# Tuning a minibinder against a Burkholderiales porin

The target is a porin from Burkholderiales.

Target sequence: MKKVLLSMTLLALASTQAFAQSSVTLYGSVDAGVTYVTNERGGNNVRLDTGNRSPDRWGFRGVEDLGGNLKAIFVLENGFNLNDGSFKRSGVLFSRYAYVALSAPQGTLTLGHIPDFMYEYLRASSSGFLGSSYFFHPGNLDNQANQFQIDNAVKYETPAFHGLTLGVINGFGGQPGDFNAGRSYSFGARYANGPALLAAAYTVSNNRSFNLGQTLGLSSLLGQRLSANPAAPGATYAMFNADQTRSYGVSGRYTGSLFGPHAMYSNVKFTTPHGTASIWSAEGGLDTFLSPFDTVGVSYAYSKLDANHWNQFNLIYMHFLSKATTVYAAAAWQRAGGAAQFAVVNGLSPSNSNTQAVARIGLHHFF

Starting binder sequence: MVEYIRELLEKARGGGEDSLKYLYEGMQLLYIRLYDFREIPDYDEEEMEQLDEIYDELIEAYKKLEKQ

Predicted complex (target, then binder):
Amino acid sequence: MKKVLLSMTLLALASTQAFAQSSVTLYGSVDAGVTYVTNERGGNNVRLDTGNRSPDRWGFRGVEDLGGNLKAIFVLENGFNLNDGSFKRSGVLFSRYAYVALSAPQGTLTLGHIPDFMYEYLRASSSGFLGSSYFFHPGNLDNQANQFQIDNAVKYETPAFHGLTLGVINGFGGQPGDFNAGRSYSFGARYANGPALLAAAYTVSNNRSFNLGQTLGLSSLLGQRLSANPAAPGATYAMFNADQTRSYGVSGRYTGSLFGPHAMYSNVKFTTPHGTASIWSAEGGLDTFLSPFDTVGVSYAYSKLDANHWNQFNLIYMHFLSKATTVYAAAAWQRAGGAAQFAVVNGLSPSNSNTQAVARIGLHHFF
Amino acid sequence: MVEYIRELLEKARGGGEDSLKYLYEGMQLLYIRLYDFREIPDYDEEEMEQLDEIYDELIEAYKKLEKQ
């Protein structure tokens, strides 16, 4: 009796594997365009800029159907610079993602190098999502441009339940005797129902460093010297070190018949032995479609760090040549105020002025 | 999402006064969904295939209305 039951169990397991299927897909994105900037460290600049509407990347996604609605997944995604073929992150092959996952009706367990929920759940409502990376908030400190991923991560995501998905990430620091050194964790909630998308996210990372002299145009923060003059032609920068960085945000978008309004709020807090500082951003935007292939987006963002503040207006026209190929023209204008001396549009070098404008014509292709 | 975009497509095929508005909304949702999948590659293969089919159907429906 027991030997027959064991044999039937082993046969059933073998039979489910006989129906398993696998695929591996090469994919990626390339973007290039001509950009004009009114002021980068004291001079105007015309250049080829790449990875702007979407980061330049290639990768492999593999899926193995294990039967019983169980799938094994892997992703290996490189980042690169299209203008010269270099790695986006020197010495790092799969800088964007590197993970394995198990997907089941009860949810998905993911292990590896993955995005946080500030990016994963909020980004689709940001002005930079379909638009330009110039539209992201100063310094990309809320991670809407996905320049931060969590290493050594374990993620669990629920299945969608009436449009609601929840997620949790722990990224182990891996430091002997100190569980919290180098640790990251993240929580997310996303509601998607037809034309509506709402999301909230929360990320904490310990022991991070930031190039705030370059990315915010700051000379110092919390007693740390960052640059003697961040907007000088030969400027040099020291890293800002935070014992802890905490970010949270909320976002939403609605796609109507003619208009797609979207908005988000984010808050990022740095903690050091000398105190704390927070940067918050609020943005609103409106997408207007003129045809199935033509969309105009406008948006406004306000960011504040203590007495420093930045205002930015964004405009984009997108022409969809196909579901995979877009030509576009984008512009942004930023004004720094209060204690902020220099404007810095995301992805650009600091202006030596309290204003900076950028214009771009680009081509974007998914594969 | 696929079901919602298909509902918009069917409303557009009905030929009413708002047919173009349904197609515009459907196309924009399709671009958003495809772009989202290409940013986080944890998509469902069946959904991706359905979105590819719907794209072709939306284009065909738009060309039909454009001739009117």

All structures and binding outcomes here are computational predictions, and none has been measured.

## Ile40Val/Tyr43Phe/Glu45Asp

What do three conservative substitutions in the binder's loop and adjoining third helix do? Predicted affinity decreases relative to the starting design, which remains the reference. The shorter Val40 still touches the target's Tyr119 and Glu120 but no longer reaches Arg123. Phe43 stays against the target's Arg61 without the earlier backbone hydrogen bond, while Asp45 keeps the salt bridge to that arginine. Either loss in the loop may contribute.

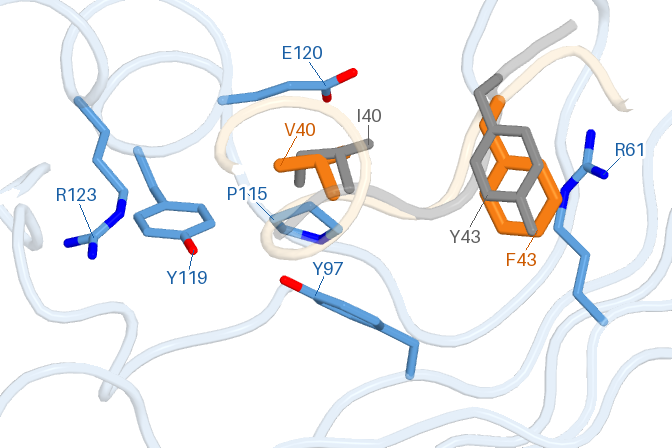
Ile40Val and Tyr43Phe near the target's Arg61, Tyr119, Glu120 and Arg123, with old side chains in gray, new ones in orange and target residues in blue. Here and below, any dashes link polar atoms that lie close in one sampled model; some don't hold up in repeat predictions, and the text doesn't count them.

## Leu29Met/Tyr31Phe/Tyr43Arg

How does the binder respond to two second-helix substitutions and an arginine in the loop? The predicted effect is strongly negative. Met29 adds contact with the target's Gly194, but Phe31 lacks the hydroxyl that bonded to the backbone of the target's Pro292. Arg43 leaves the target's Arg61 and lies near its Arg190. Repulsion between like charges is a plausible cost, though this mutant does not isolate it.

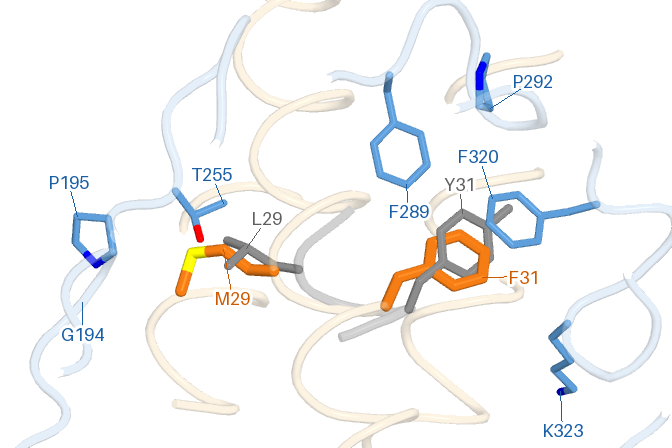
Tyr31Phe and Leu29Met with the target's Gly194, Pro195, Thr255, Phe289, Pro292 and Phe320.

## Glu25Gln

Does neutralizing this second-helix glutamate matter? Predicted affinity is essentially unchanged, so the reference stays. Gln25 rests against the target's Gly256 and Ser257, as glutamate did, and adds a hydrogen bond to the Thr255 backbone. The charge appears dispensable, and the extra bond brings no evident gain.

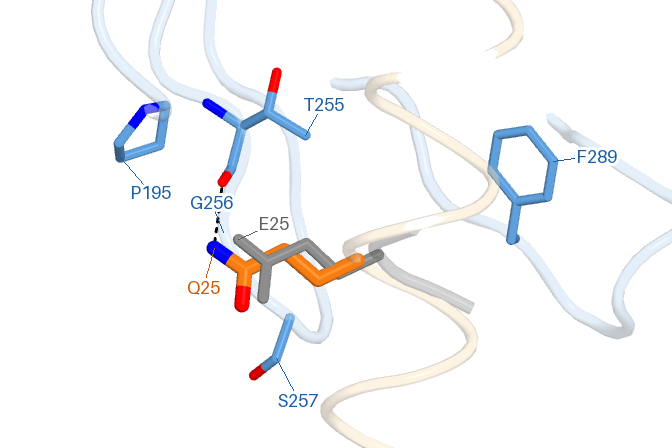
Glu25Gln beside the target's Thr255, Gly256 and Ser257.

## Tyr43Met

What if a flexible side chain replaces the loop's aromatic ring? The mutant matches the reference in silico and is not kept. Met43 retains the backbone hydrogen bond to the target's Arg61 but gives up the ring's packing. The binder's Glu45 loses its salt bridge to Arg61, while its Glu39 gains one to the target's Arg96, perhaps balancing the loss.

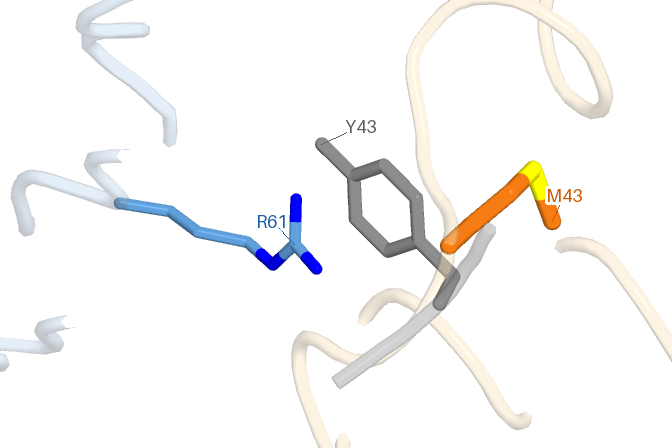
Tyr43Met next to the target's Arg61.

## Glu25Tyr/Asp36Gly/Glu45Met

What follows from replacing three acidic residues in the second and third helices? The combination is predicted to destabilize the complex greatly. Tyr25 makes much the same contacts as Gln25 did. Gly36 forfeits salt bridges to the target's Arg123 and Arg190, and Met45 swaps a salt bridge with the target's Arg61 for packing. Since the Arg61 bridge vanished harmlessly in Tyr43Met, position 36 is the likelier cause, especially as glycine also tends to weaken helices.

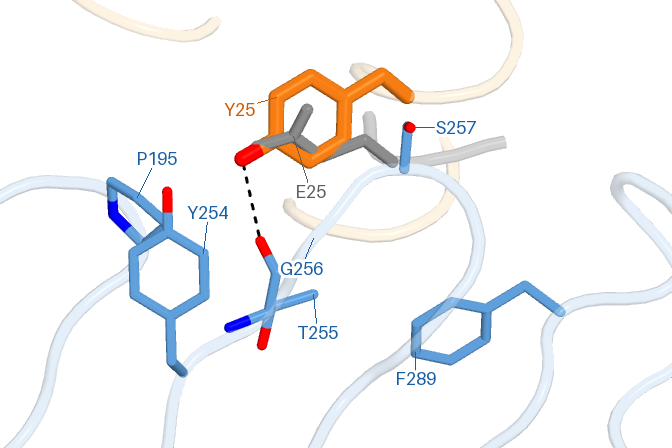
Glu25Tyr with the target's Thr255, Gly256, Ser257 and Phe289.

## Lys21Arg/Leu29Tyr/Glu45Arg

How do two arginines and a tyrosine fare in those same helices? This mutant underperforms in silico by a wide margin. Arg21 touches the target's Ser257 as lysine did. The bulkier Tyr29 leaves the target's Thr255 and bonds to its Gly194 backbone, while Arg45 trades the target's Arg61 for Ser23. The binder's Tyr31 also loses its bond to the target's Pro292. Added bulk or charge reversal could be responsible.

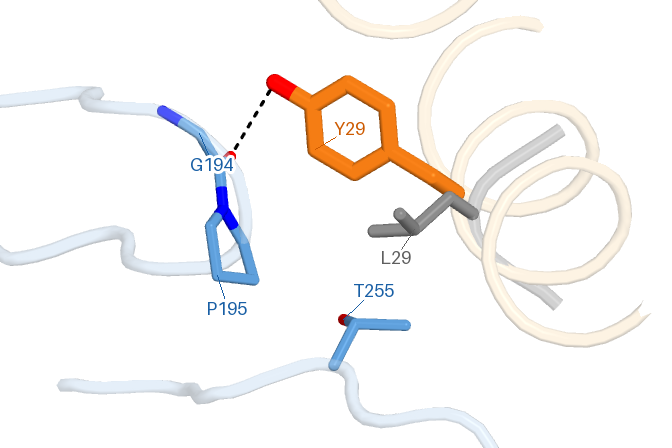
Leu29Tyr beside the target's Gly194, Pro195 and Thr255.

## Glu25Leu/Tyr35Arg/Tyr62Glu

What happens when two helical tyrosines become charged and a glutamate becomes hydrophobic? Predicted affinity decreases sharply. Leu25 keeps the old contacts and adds the target's Thr255. Arg35 bonds to the backbone of the target's Phe129 and Leu130 but sits near its positively charged Arg53. Glu62 only grazes the target's Pro292 and Phe293, where tyrosine lay against both. A carboxylate suits that nonpolar patch poorly, but its share of the loss is unknown.

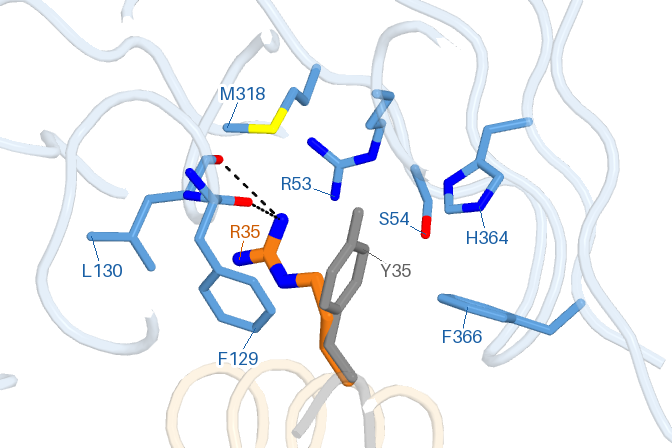
Tyr35Arg among the target's Arg53, Phe129, Leu130, His364 and Phe366.

## Leu29Asn

Can a polar residue stand in for this second-helix leucine? The predicted effect is neutral, and the reference is retained. Asn29 keeps contact with the target's Pro195 and Thr255 and adds a hydrogen bond to the latter's backbone. This site apparently does not require a hydrophobic side chain.

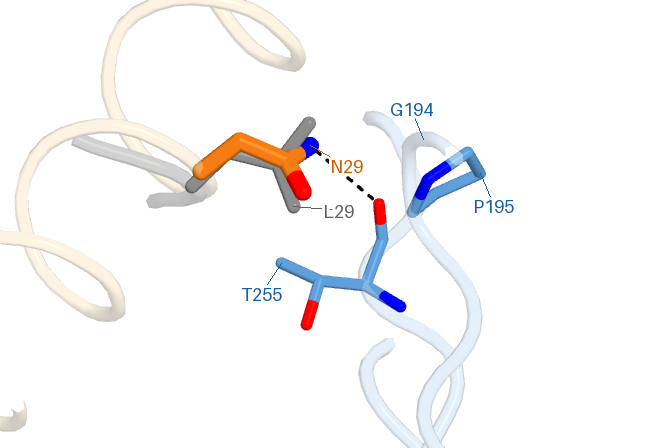
Leu29Asn near the target's Gly194, Pro195 and Thr255.

## Tyr35Lys

What does lysine alone do at this second-helix position? It is predicted to stabilize the complex, and the mutant becomes the reference. Tyrosine bonded to the backbone of the target's Arg53. Lys35 bonds to the backbones of both Arg53 and Phe129, and still touches the target's Leu130 and Phe366, though not His364.

Lysine's amino group suits backbone carbonyls, and its hydrocarbon stem can lie along nonpolar groups, which may explain the gain. Arg35 also made backbone bonds, but its accompanying substitutions prevent a direct comparison.

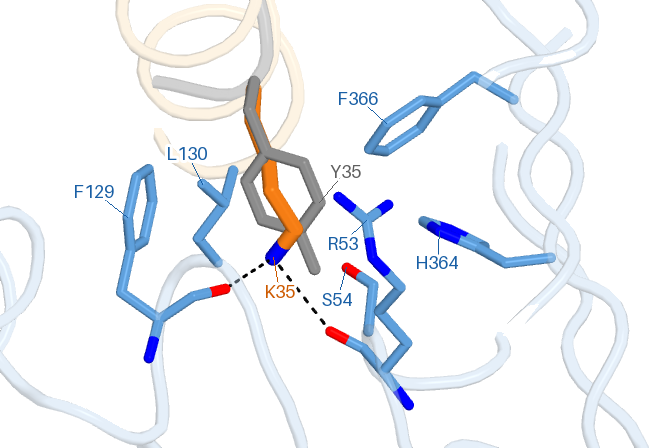
Tyr35Lys among the target's Arg53, Phe129, Leu130, His364 and Phe366.

## Glu39Tyr/Ile40Val/Tyr55His

With Lys35 in place, what comes of altering the second helix's end, the loop and the third helix? The predicted effect is large and negative. Tyr39 adds packing against the target's Pro55 and Phe129 but loses glutamate's salt bridge to Arg123. Val40 withdraws from the target's Tyr119 and Glu120, while His55 preserves contact with its Lys323. The losses around Arg123 are a likely cause, though positions 39 and 40 cannot be separated.

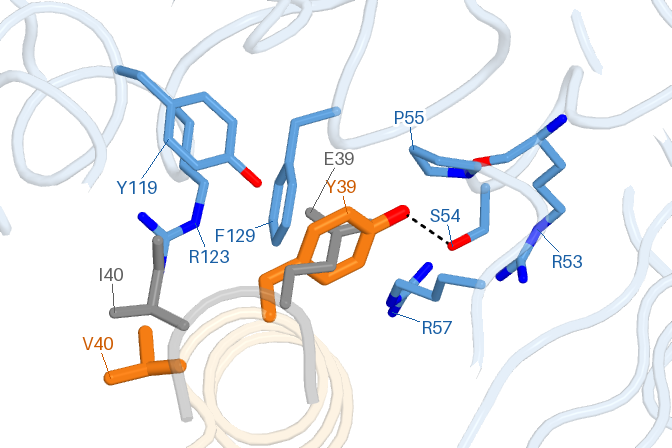
Glu39Tyr and Ile40Val with the target's Arg53, Ser54, Pro55, Tyr119, Arg123 and Phe129.

## Tyr24Ile/Arg38Gln/Pro41Ser

How does the binder take two smaller second-helix residues and the loss of a loop proline? Predicted affinity increases, and all three substitutions join Lys35 in the new reference. Ile24 covers less of the target than tyrosine did, keeping Ser291 and Pro292. Gln38 loses a bond to the target's Lys323 but still contacts Arg57 and Phe366.

Pro41 lay against the target's Tyr27, Val75 and Tyr97. Ser41 keeps Tyr97 and hydrogen-bonds to the target's Tyr99 and Glu120. Unlike proline, serine offers a backbone NH and a hydroxyl, which may help seat the loop. Removing positive charge near the target's Arg57 may also help, so the credit belongs to the set.

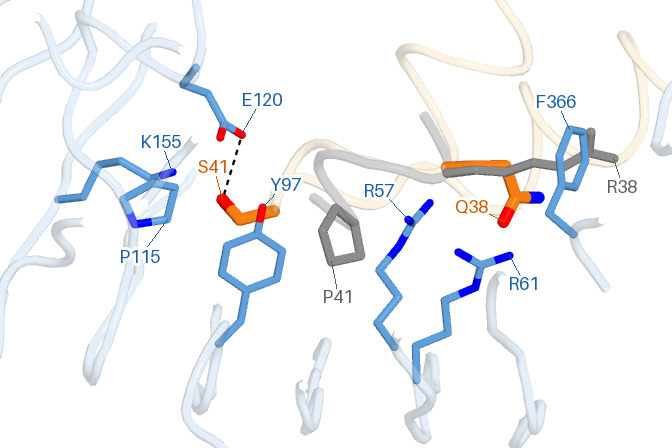
Pro41Ser and Arg38Gln with the target's Arg57, Tyr97, Pro115, Glu120 and Phe366, the old binder overlaid on the new pose.

## Ile59Thr

What does a smaller, polar residue do in the third helix? Predicted affinity holds steady, and the reference stands. Ile59 touched the target's Phe293, whereas Thr59 has no consistent partner. The binder's Tyr31 picks up contact with Phe293, possibly compensating.

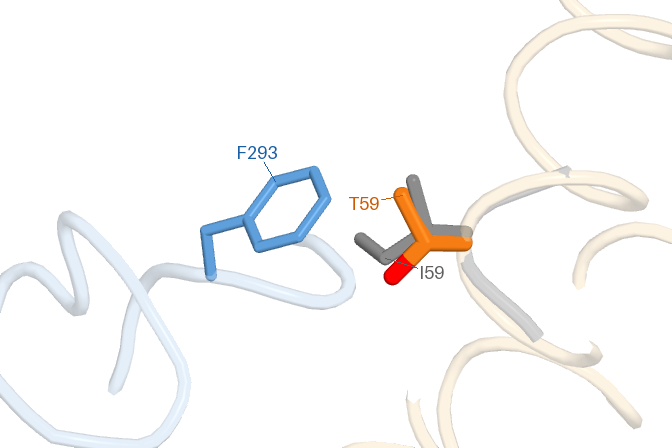
Ile59Thr near the target's Phe293.

## Tyr31His

Does ring size matter at this second-helix position? The substitution is predicted to leave the complex about as stable, and it is not adopted. His31 stays against the target's Phe320 but loses Lys323. Tyrosine's bond to the target's Pro292 is already absent in the reference, so its hydroxyl may have little to contribute.

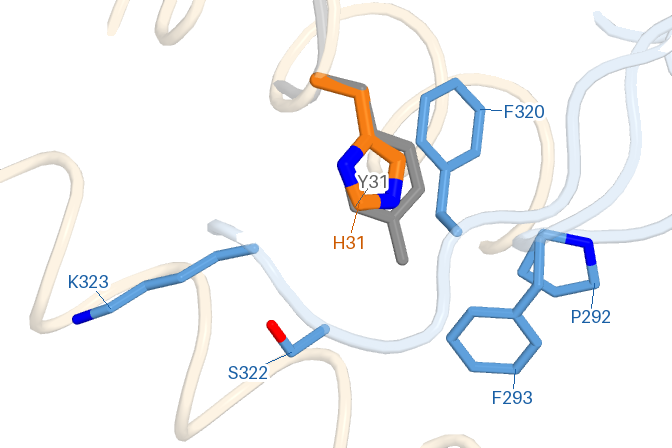
Tyr31His with the target's Pro292, Phe293, Phe320 and Lys323.

## Glu25Gln/Tyr31Ile/Ser41Gln

What results from glutamines in the second helix and loop, together with an aliphatic residue at position 31? The mutant performs on a par with the reference in silico and does not replace it. Gln25 again bonds to the target's Thr255 backbone, and Ile31 keeps contact with its Phe320. Gln41 abandons serine's partners, touching the target's Tyr27 and Val75 and bonding to Arg61. The loop thus seems to have more than one workable arrangement.

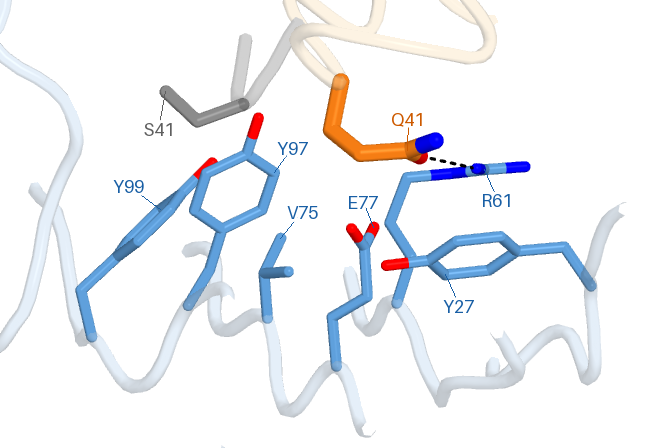
Ser41Gln with the target's Tyr27, Arg61, Val75, Tyr97 and Tyr99, the old binder overlaid on the new pose.

## What this target wants from a binder

The best design carries Tyr24Ile/Tyr35Lys/Arg38Gln/Pro41Ser. It far outperforms the starting design in silico, and its interface is predicted with confidence.

Final binder sequence: MVEYIRELLEKARGGGEDSLKYLIEGMQLLYIRLKDFQEISDYDEEEMEQLDEIYDELIEAYKKLEKQ

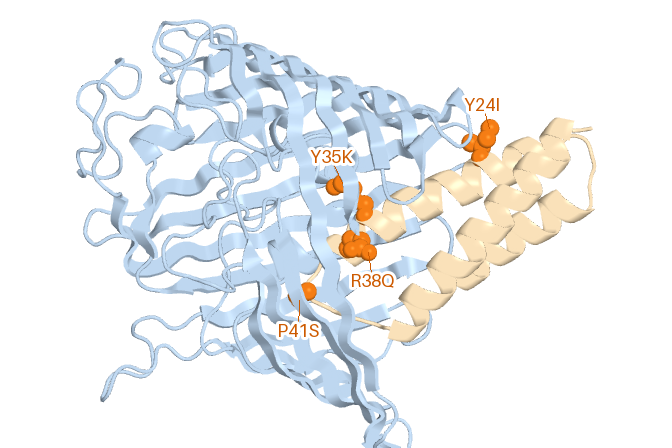
The final complex, with the target in pale blue, the binder in pale orange and the side chains that differ from the start as orange spheres.

The binder's second helix and following loop carry most of the interface. The predictions favor lysine at position 35, reaching the backbone of the target's Arg53 and Phe129. As a group, they also favor Ile24, neutral Gln38 and a polar residue at 41 that can form hydrogen bonds.

On less direct evidence, they favor keeping the binder's Asp36 and Glu39 opposite the target's Arg123, Ile40 in the loop, and Tyr62 against the target's Pro292 and Phe293. Binder positions 25, 29, 31, 43 and 59 each accept an alternative with little predicted effect.

The predictions argue against removing the acids that face the target's Arg123, placing arginine at binder positions 43 or 45, shortening Ile40, or putting a charge at 62, although each warning comes from combined substitutions. An extra hydrogen bond does not by itself promise higher predicted affinity, as Glu25Gln and Leu29Asn show.